The target was a transcriptional regulator of the AlpA family from Desulfuromonadales, possibly a single domain of the full protein. The binder was a nanobody (VHH) of 119 residues.

Target sequence: MKTQTRDNKNTETPATAEPFVSVKIAAEFLGIPENTCYKLALSRKVPSYKAGKLRRFKLSELAAWMESNRVAAGE

Starting nanobody: QVQLQESGGGLVQSGGSLRLSCAASRNTIKIYTMGWYRQAPGNQRELVASINIVGQTRYVDSVKGRFTISRDIAENTVYLQMNSLNPEDTAVYYCKGFSLERGEVVAYWGKGTQVTVSS

The site was largely helical, taking in the target's stretch from Glu28 to Pro33 and the helix that carries Leu59, Ala63, Met66 and Glu67. All structures and effects described here came from computation, and none from experiment. Residues are numbered sequentially along each chain, without an antibody numbering scheme.

At the outset, the binder's Lys30 and Lys96 formed salt bridges with the target's Glu67 and Glu28, respectively. The binder's Thr33 and Asn52 were hydrogen-bonded to the target backbone, and its Tyr32, Phe98 and Val105 gathered around the target's Phe29. Each variant was built on, and compared with, the best design up to that point, here called the working design.

The first change was Q56M, in CDR2, where the glutamine only grazed the target's Gly31 and Ile32. The variant showed improved predicted binding and became the working design. Met56 lay against the target's Ile32 and Trp65, and the pose shifted. The binder's Ser50 gained a hydrogen bond to the backbone of target Gly31, while its Val54 met target Met66 and Asn69. A flexible, nonpolar methionine probably suited this hydrophobic patch better than an amide that needs hydrogen-bonding partners.

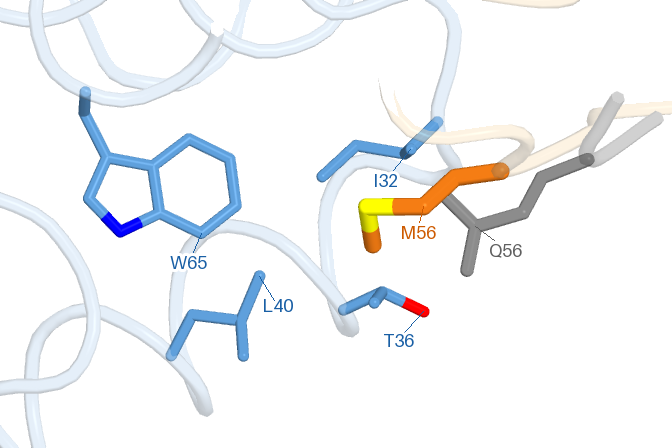
Q56M beside the target's Ile32, Thr36, Leu40 and Trp65, with the old side chain gray, the new one orange and target residues blue. Dashes in these pictures mark polar contacts in a single prediction; the text counts only contacts that most of the models share.

One variant combined T28I, I53P and E101N. Of the residues replaced, only Ile53 in CDR2 had steady contacts, with the target's Met66 and Glu67. The computed effect on binding was a reduction, and the variant was set aside. No reliable pose emerged. Proline may have distorted CDR2 or removed useful packing, but its effect could not be separated from those of the other changes.

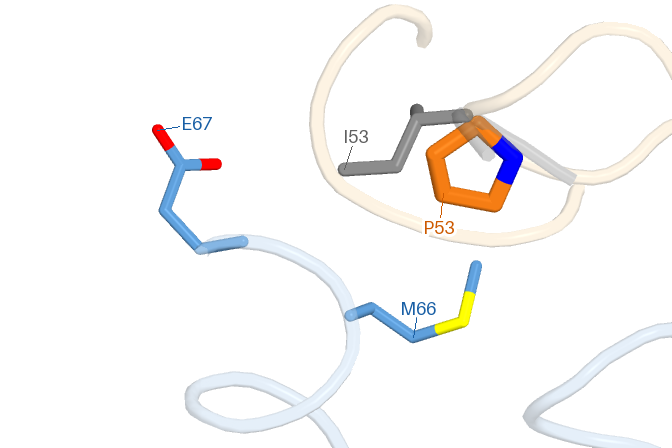
I53P with the target's Met66 and Glu67.

V54F put an aromatic ring in place of the CDR2 valine that rested on the target's Met66 and Asn69. On this prediction, binding would be about the same, so the valine stayed. Phe54 reached the target's Arg70 as well, but the pose moved, and the binder lost both the hydrogen bond from Ser50 and the packing of Asn52 against target Met66. The gain and the losses may have cancelled.

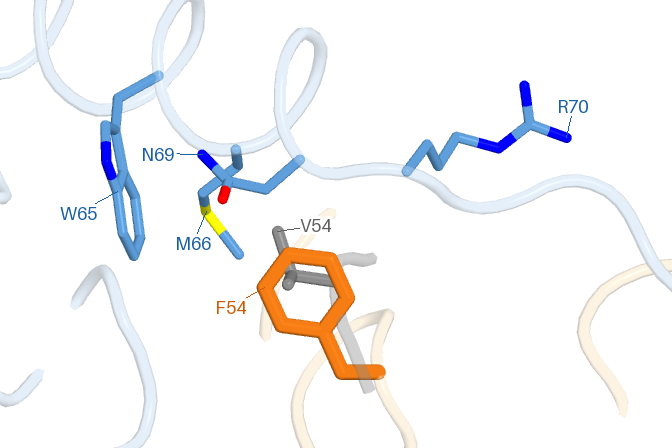
V54F among the target's Trp65, Met66, Asn69 and Arg70.

L100R introduced a charge in CDR3, where the leucine lay against the target's Leu59 and Ser60. Predicted binding decreased, and the change was dropped. Arg100 only skimmed the target's Ser60, Ala63 and Ala64. In the shifted pose, the binder's Tyr32 and Asn52 lost packing and its Ser50 lost the backbone hydrogen bond. A charged group was probably a poor substitute for nonpolar surface next to the target's Leu59.

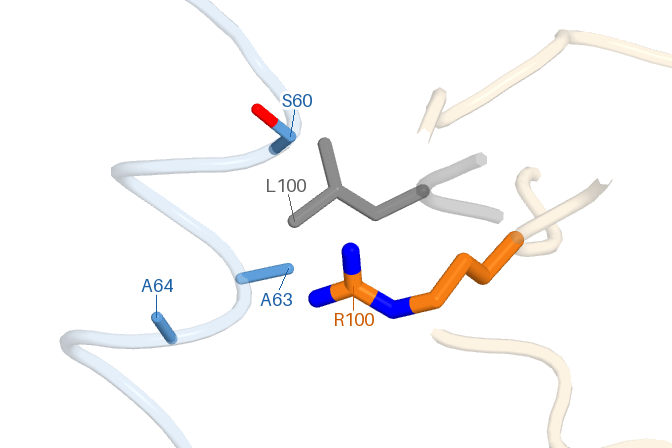
L100R near the target's Ser60, Ala63 and Ala64, with the old binder laid onto the new pose.

F98L altered the CDR3 residue that pressed against the target's Glu28 and Phe29. Were the binder to take on this change, the expected result would be a large improvement in binding, and it was carried forward. Leu98 kept the same partners, but the pose adjusted. The binder's Ile53 formed a backbone-to-backbone hydrogen bond with target Val71, and its Val54 reached target Trp65. The smaller, still hydrophobic side chain may have let the whole nanobody seat more comfortably, with the new contacts appearing in a different loop.

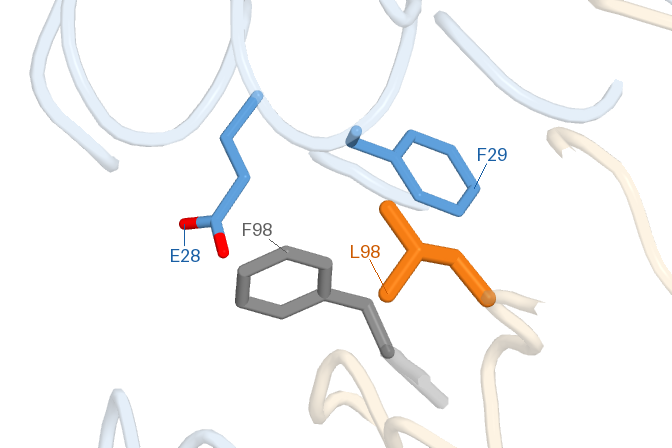
F98L against the target's Glu28 and Phe29.

L100V, V105S and A107I were made together in CDR3. Leu100 and Val105 both contacted the target's Phe29 and Leu59, while Ala107 brushed its Met1 and Thr3. The variant showed greatly reduced binding in the prediction and was not kept. It could not be placed on the target with confidence. Thinning the hydrophobic cover over Phe29 and Leu59 was one possible cause, and added bulk at binder position 107 was another.

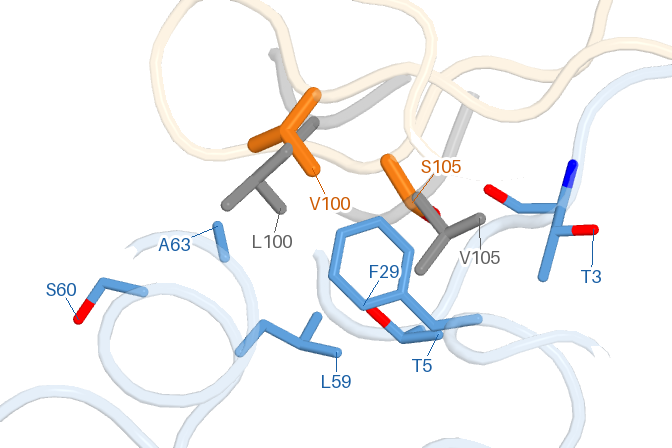
L100V and V105S near the target's Phe29, Leu59, Ser60 and Ala63, with the variant laid onto the earlier design's pose.

T33E replaced the CDR1 threonine that was hydrogen-bonded to the backbone of the target's Phe29. Judged against the working design, the modelled effect was a large reduction in binding, and Thr33 was retained. The variant had no dependable pose. Glutamate is longer than threonine and cannot donate a side-chain hydrogen bond when ionized, so it probably fitted badly against the target's backbone carbonyls.

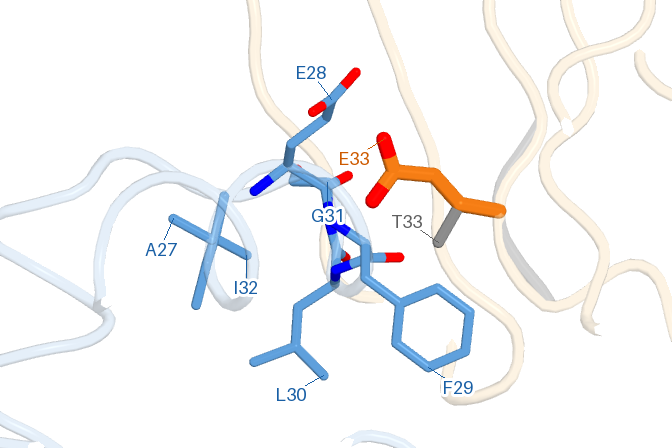
T33E beside the target's Ala27 to Ile32, with the variant laid onto the earlier design's pose.

V54L, L98V and V105L exchanged aliphatic side chains across two loops. Val54 had touched the target's Trp65, Met66 and Asn69, Leu98 its Glu28 and Phe29, and Val105 its Phe29 and Leu59. The prediction left binding essentially where it was, and the working design stood. Leu54 added the target's Arg70, Val98 kept only Phe29, and Leu105 traded Leu59 for Ile25 and Glu28. The binder's Tyr32 lost its packing against target Glu67, and the backbone bond to target Val71 disappeared. The hydrophobic contacts seemed to have been redistributed without net benefit.

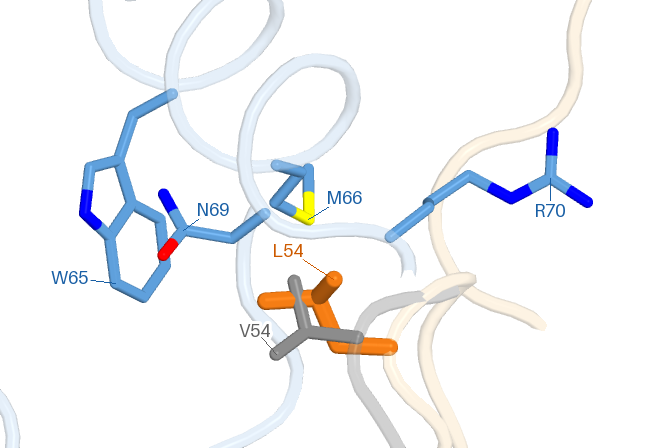
V54L with the target's Trp65, Met66, Asn69 and Arg70.

Another variant carried T33V, G103P and V105T. Thr33 supplied the hydrogen bond to the target's Phe29 backbone, Gly103 lay at the fringe of target Leu59, and Val105 touched both residues. Computed binding fell sharply, and none of the changes was adopted. No convincing complex was obtained. Valine has nearly the shape of threonine but lacks its hydroxyl, which made the missing hydrogen bond a plausible cause, although proline could also have bent CDR3.

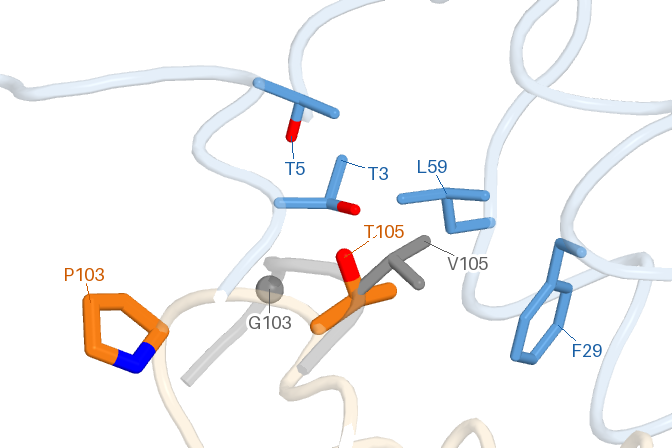
V105T and G103P near the target's Thr3, Thr5, Phe29 and Leu59, with the variant laid onto the earlier design's pose.

V54I lengthened the side chain facing the target's Trp65, Met66 and Asn69 by one carbon. With this change, no appreciable difference in binding was expected, and it was not taken up. Ile54 extended to the target's Arg70, but the pose shifted, breaking the backbone bond to target Val71 and parting the binder's Leu98 from target Phe29. As with phenylalanine, extra reach was apparently offset elsewhere.

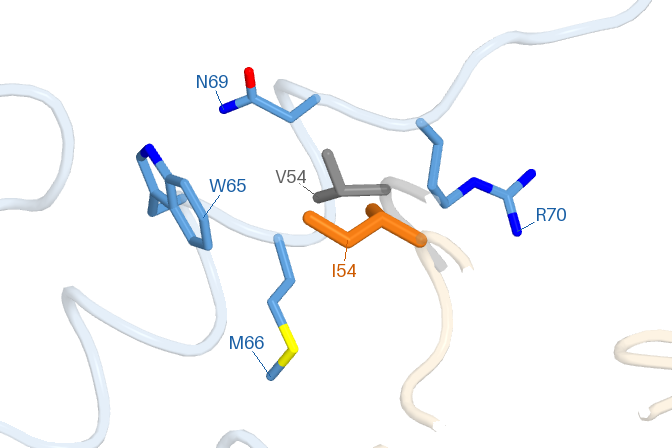
V54I alongside the target's Trp65, Met66, Asn69 and Arg70.

A107Y placed a large ring where the CDR3 alanine had made only glancing contact with the target's Met1 and Thr3. The variant showed much weaker predicted binding and was discarded. Tyr107 formed a hydrogen bond to the target's Glu28, but the nanobody took a different pose. The rigid ring may not have fitted the earlier arrangement, and the new bond evidently did not compensate.

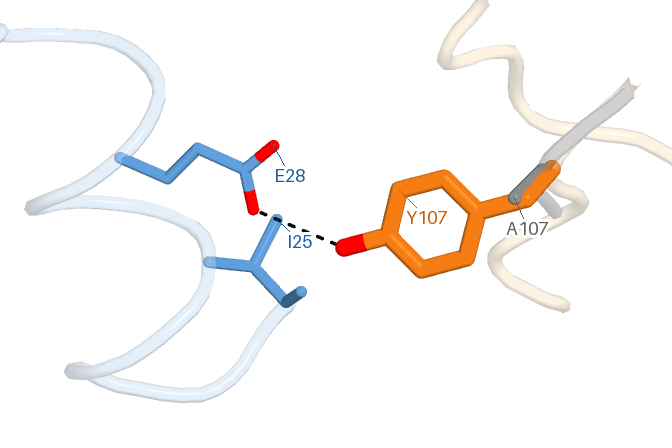
A107Y near the target's Ile25 and Glu28, with the old binder laid onto the new pose.

V105S was then made alone, at the valine lying against the target's Phe29 and Leu59. Its computed effect on binding was roughly neutral, and the working design kept Val105. Serine made only faint contact with those residues, and the backbone bond to target Val71 was lost. Neither interaction therefore appeared essential. The earlier loss with L100V, V105S and A107I probably arose from the other changes or from the combination.

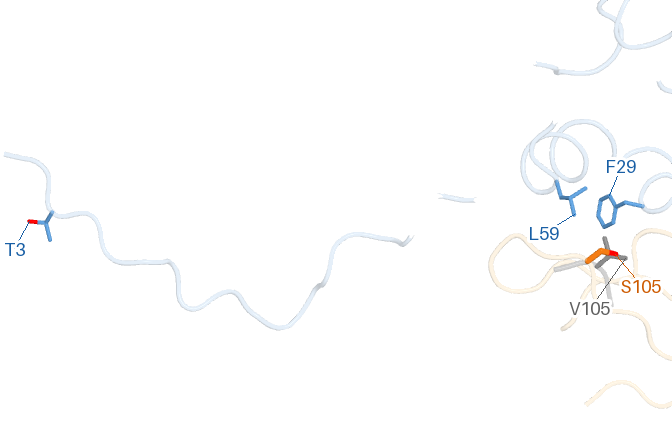
V105S with the target's Thr3, Phe29 and Leu59.

S50H, E104Y and A107G came as a group. Ser50 in CDR2 was hydrogen-bonded to the backbone of the target's Gly31, Glu104 lightly touched target Gln4 and Leu59, and Ala107 grazed the target's N-terminus. On this prediction, the group would make binding weaker, so it was left behind. His50 leaned on Gly31 without the hydrogen bond, Tyr104 met the target's Pro19, and Gly107 had no lasting contact. The binder's Thr33 gained a bond to the backbone of target Leu30. Losing the serine's bond may have contributed, but no variant isolated it.

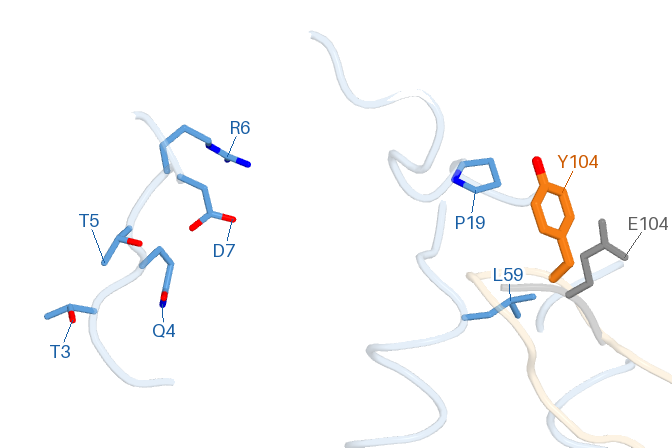
E104Y near the target's Pro19, Leu59 and the segment from Thr3 to Asp7.

L100Y substituted an aromatic residue for the leucine touching the target's Phe29 and Leu59. Modelled binding was little changed, and the leucine remained. Tyr100 kept both contacts, added the target's Ser60 and Ala63, and hydrogen-bonded to the Ser60 backbone. The binder's Tyr32 also gained a hydrogen bond to target Glu67. Unlike arginine, tyrosine preserved the nonpolar contact with Leu59, which may be why it was tolerated. The contacts did not explain the absence of a gain.

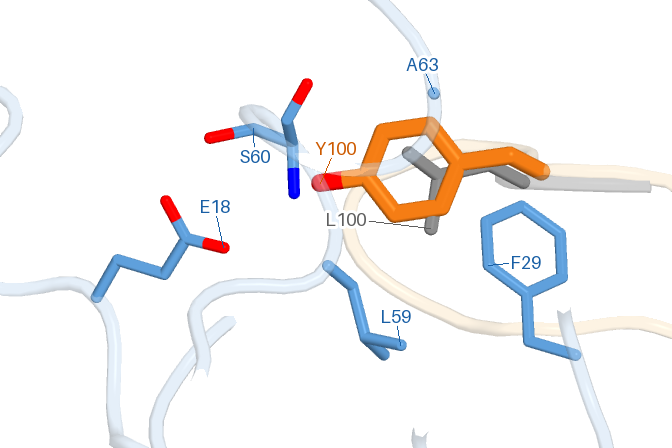
L100Y among the target's Glu18, Phe29, Leu59, Ser60 and Ala63.

N52F replaced the CDR2 asparagine that was hydrogen-bonded to the backbone of the target's Leu30 and rested against its Met66. Were the binder to accept it, the predicted result would be a severe loss of binding, so Asn52 stayed. The variant found no well-defined position on the target. Phenylalanine could not make the amide's hydrogen bond and was probably too bulky so near the target backbone.

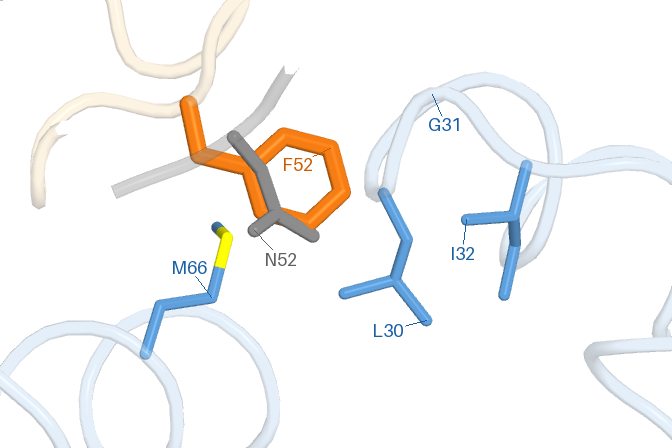
N52F beside the target's Leu30, Gly31, Ile32 and Met66.

Y32I changed the CDR1 tyrosine that spanned the target's Phe29, Ala63, Met66 and Glu67. The variant showed far poorer computed binding and was not carried forward. Its pose was uncertain. A short, branched side chain probably could not bridge the two parts of the site as the broad ring had, so hydrophobicity alone seemed insufficient.

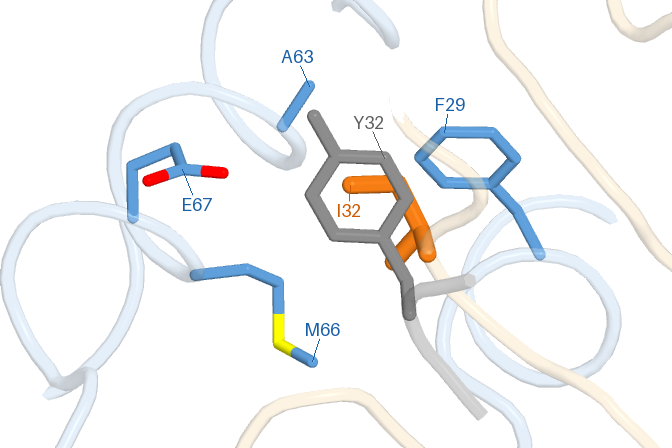
Y32I with the target's Phe29, Ala63, Met66 and Glu67.

Y32R, S50T and V54P together altered that same tyrosine, the serine bonded to the target's Gly31, and the valine against target Trp65, Met66 and Asn69. The predicted effect was a large reduction in binding, and the working design was unchanged. No trustworthy pose was found. Removing the ring might have been enough, given the result with Y32I, but the CDR2 changes could also have contributed.

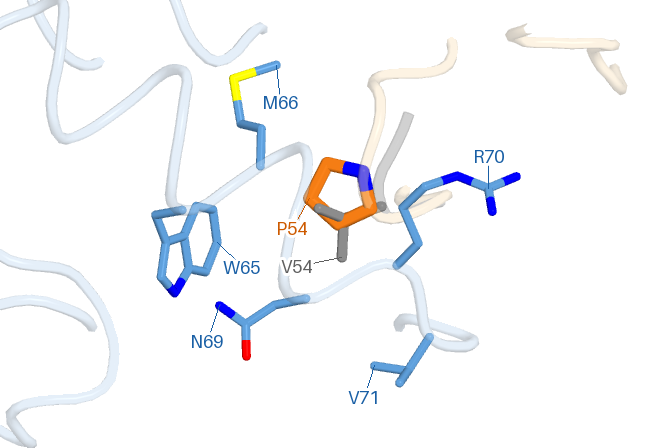
V54P near the target's Trp65, Met66, Asn69, Arg70 and Val71.

T33W put tryptophan in place of the threonine bonded to the target's Phe29 backbone. On this prediction, binding would be much weaker, and the change was rejected. The variant did not settle into a credible complex. Glutamate, valine (in combination) and tryptophan had all fared badly here, suggesting a need for both small size and a hydroxyl.

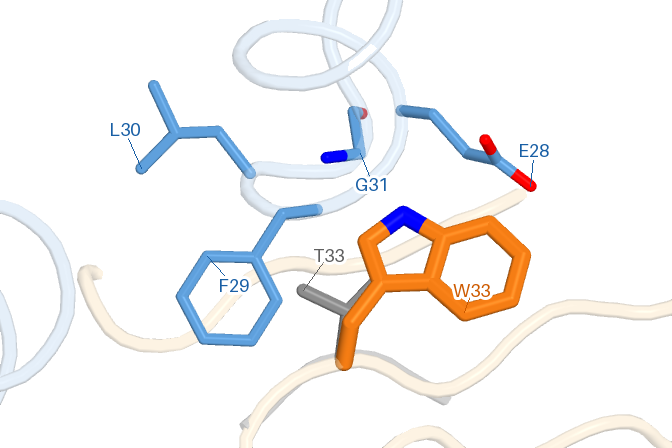
T33W beside the target's Glu28 to Gly31, with the variant laid onto the earlier design's pose.

V54L, R58N and A107R were introduced together. Val54 lay against the target's Trp65, Met66 and Asn69, Arg58 in CDR2 against its Ile32 and Pro33, and Ala107 just reached its N-terminus. Predicted binding increased, and all three changes entered the working design. Leu54 added the target's Arg70, Asn58 kept the arginine's partners, and Arg107 formed a salt bridge with target Glu28. The pose shifted, with loss of the backbone bond to target Val71 and of the contact between binder Val105 and target Phe29. The salt bridge was a plausible source of the gain, since flexible arginine might reach Glu28 more easily than tyrosine had, but no change was tested alone.

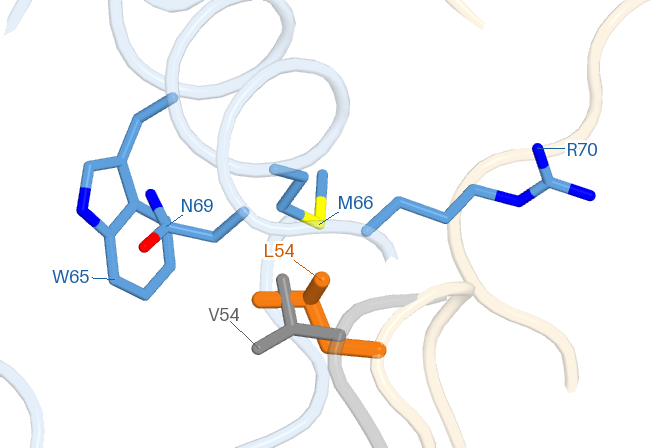
V54L against the target's Trp65, Met66, Asn69 and Arg70.

That variant was the best overall. It differed from the start by V54L, Q56M, R58N, F98L and A107R, had a confidently modelled interface, and was predicted to bind far better.

Final nanobody: QVQLQESGGGLVQSGGSLRLSCAASRNTIKIYTMGWYRQAPGNQRELVASINILGMTNYVDSVKGRFTISRDIAENTVYLQMNSLNPEDTAVYYCKGLSLERGEVVRYWGKGTQVTVSS

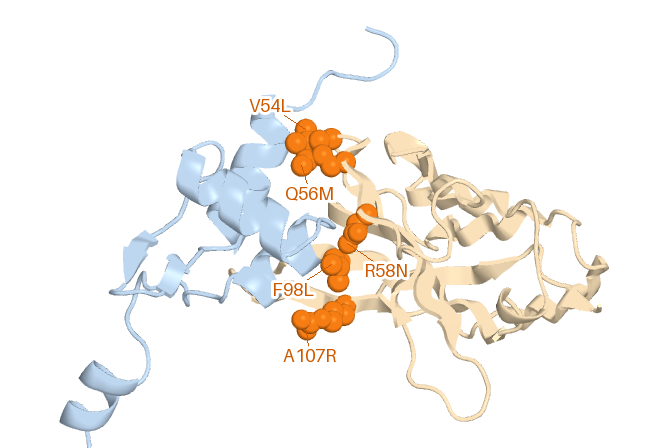
The final complex, with the target pale blue, the binder pale orange and the side chains that differ from the start as orange spheres.

Taken together, the predictions favored small polar side chains against the target backbone from Phe29 to Gly31, supplied by the binder's Thr33 and Asn52 and, less certainly, Ser50. They favored the broad ring of binder Tyr32 between the target's Phe29 and Met66, methionine at binder position 56 against target Ile32 and Trp65, and leucine over phenylalanine at position 98. Binder position 100 accepted leucine or tyrosine beside target Leu59, position 54 accepted several hydrophobic residues, and position 105 tolerated even serine. Positive charges met the target's acidic residues, with binder Lys30 at Glu67 and binder Lys96 and Arg107 at Glu28, although their separate worth was not established. The changes to avoid, by these predictions, were bulk or loss of hydrogen bonding at binder positions 33 and 52, removal of the ring at 32, arginine at 100 and tyrosine at 107.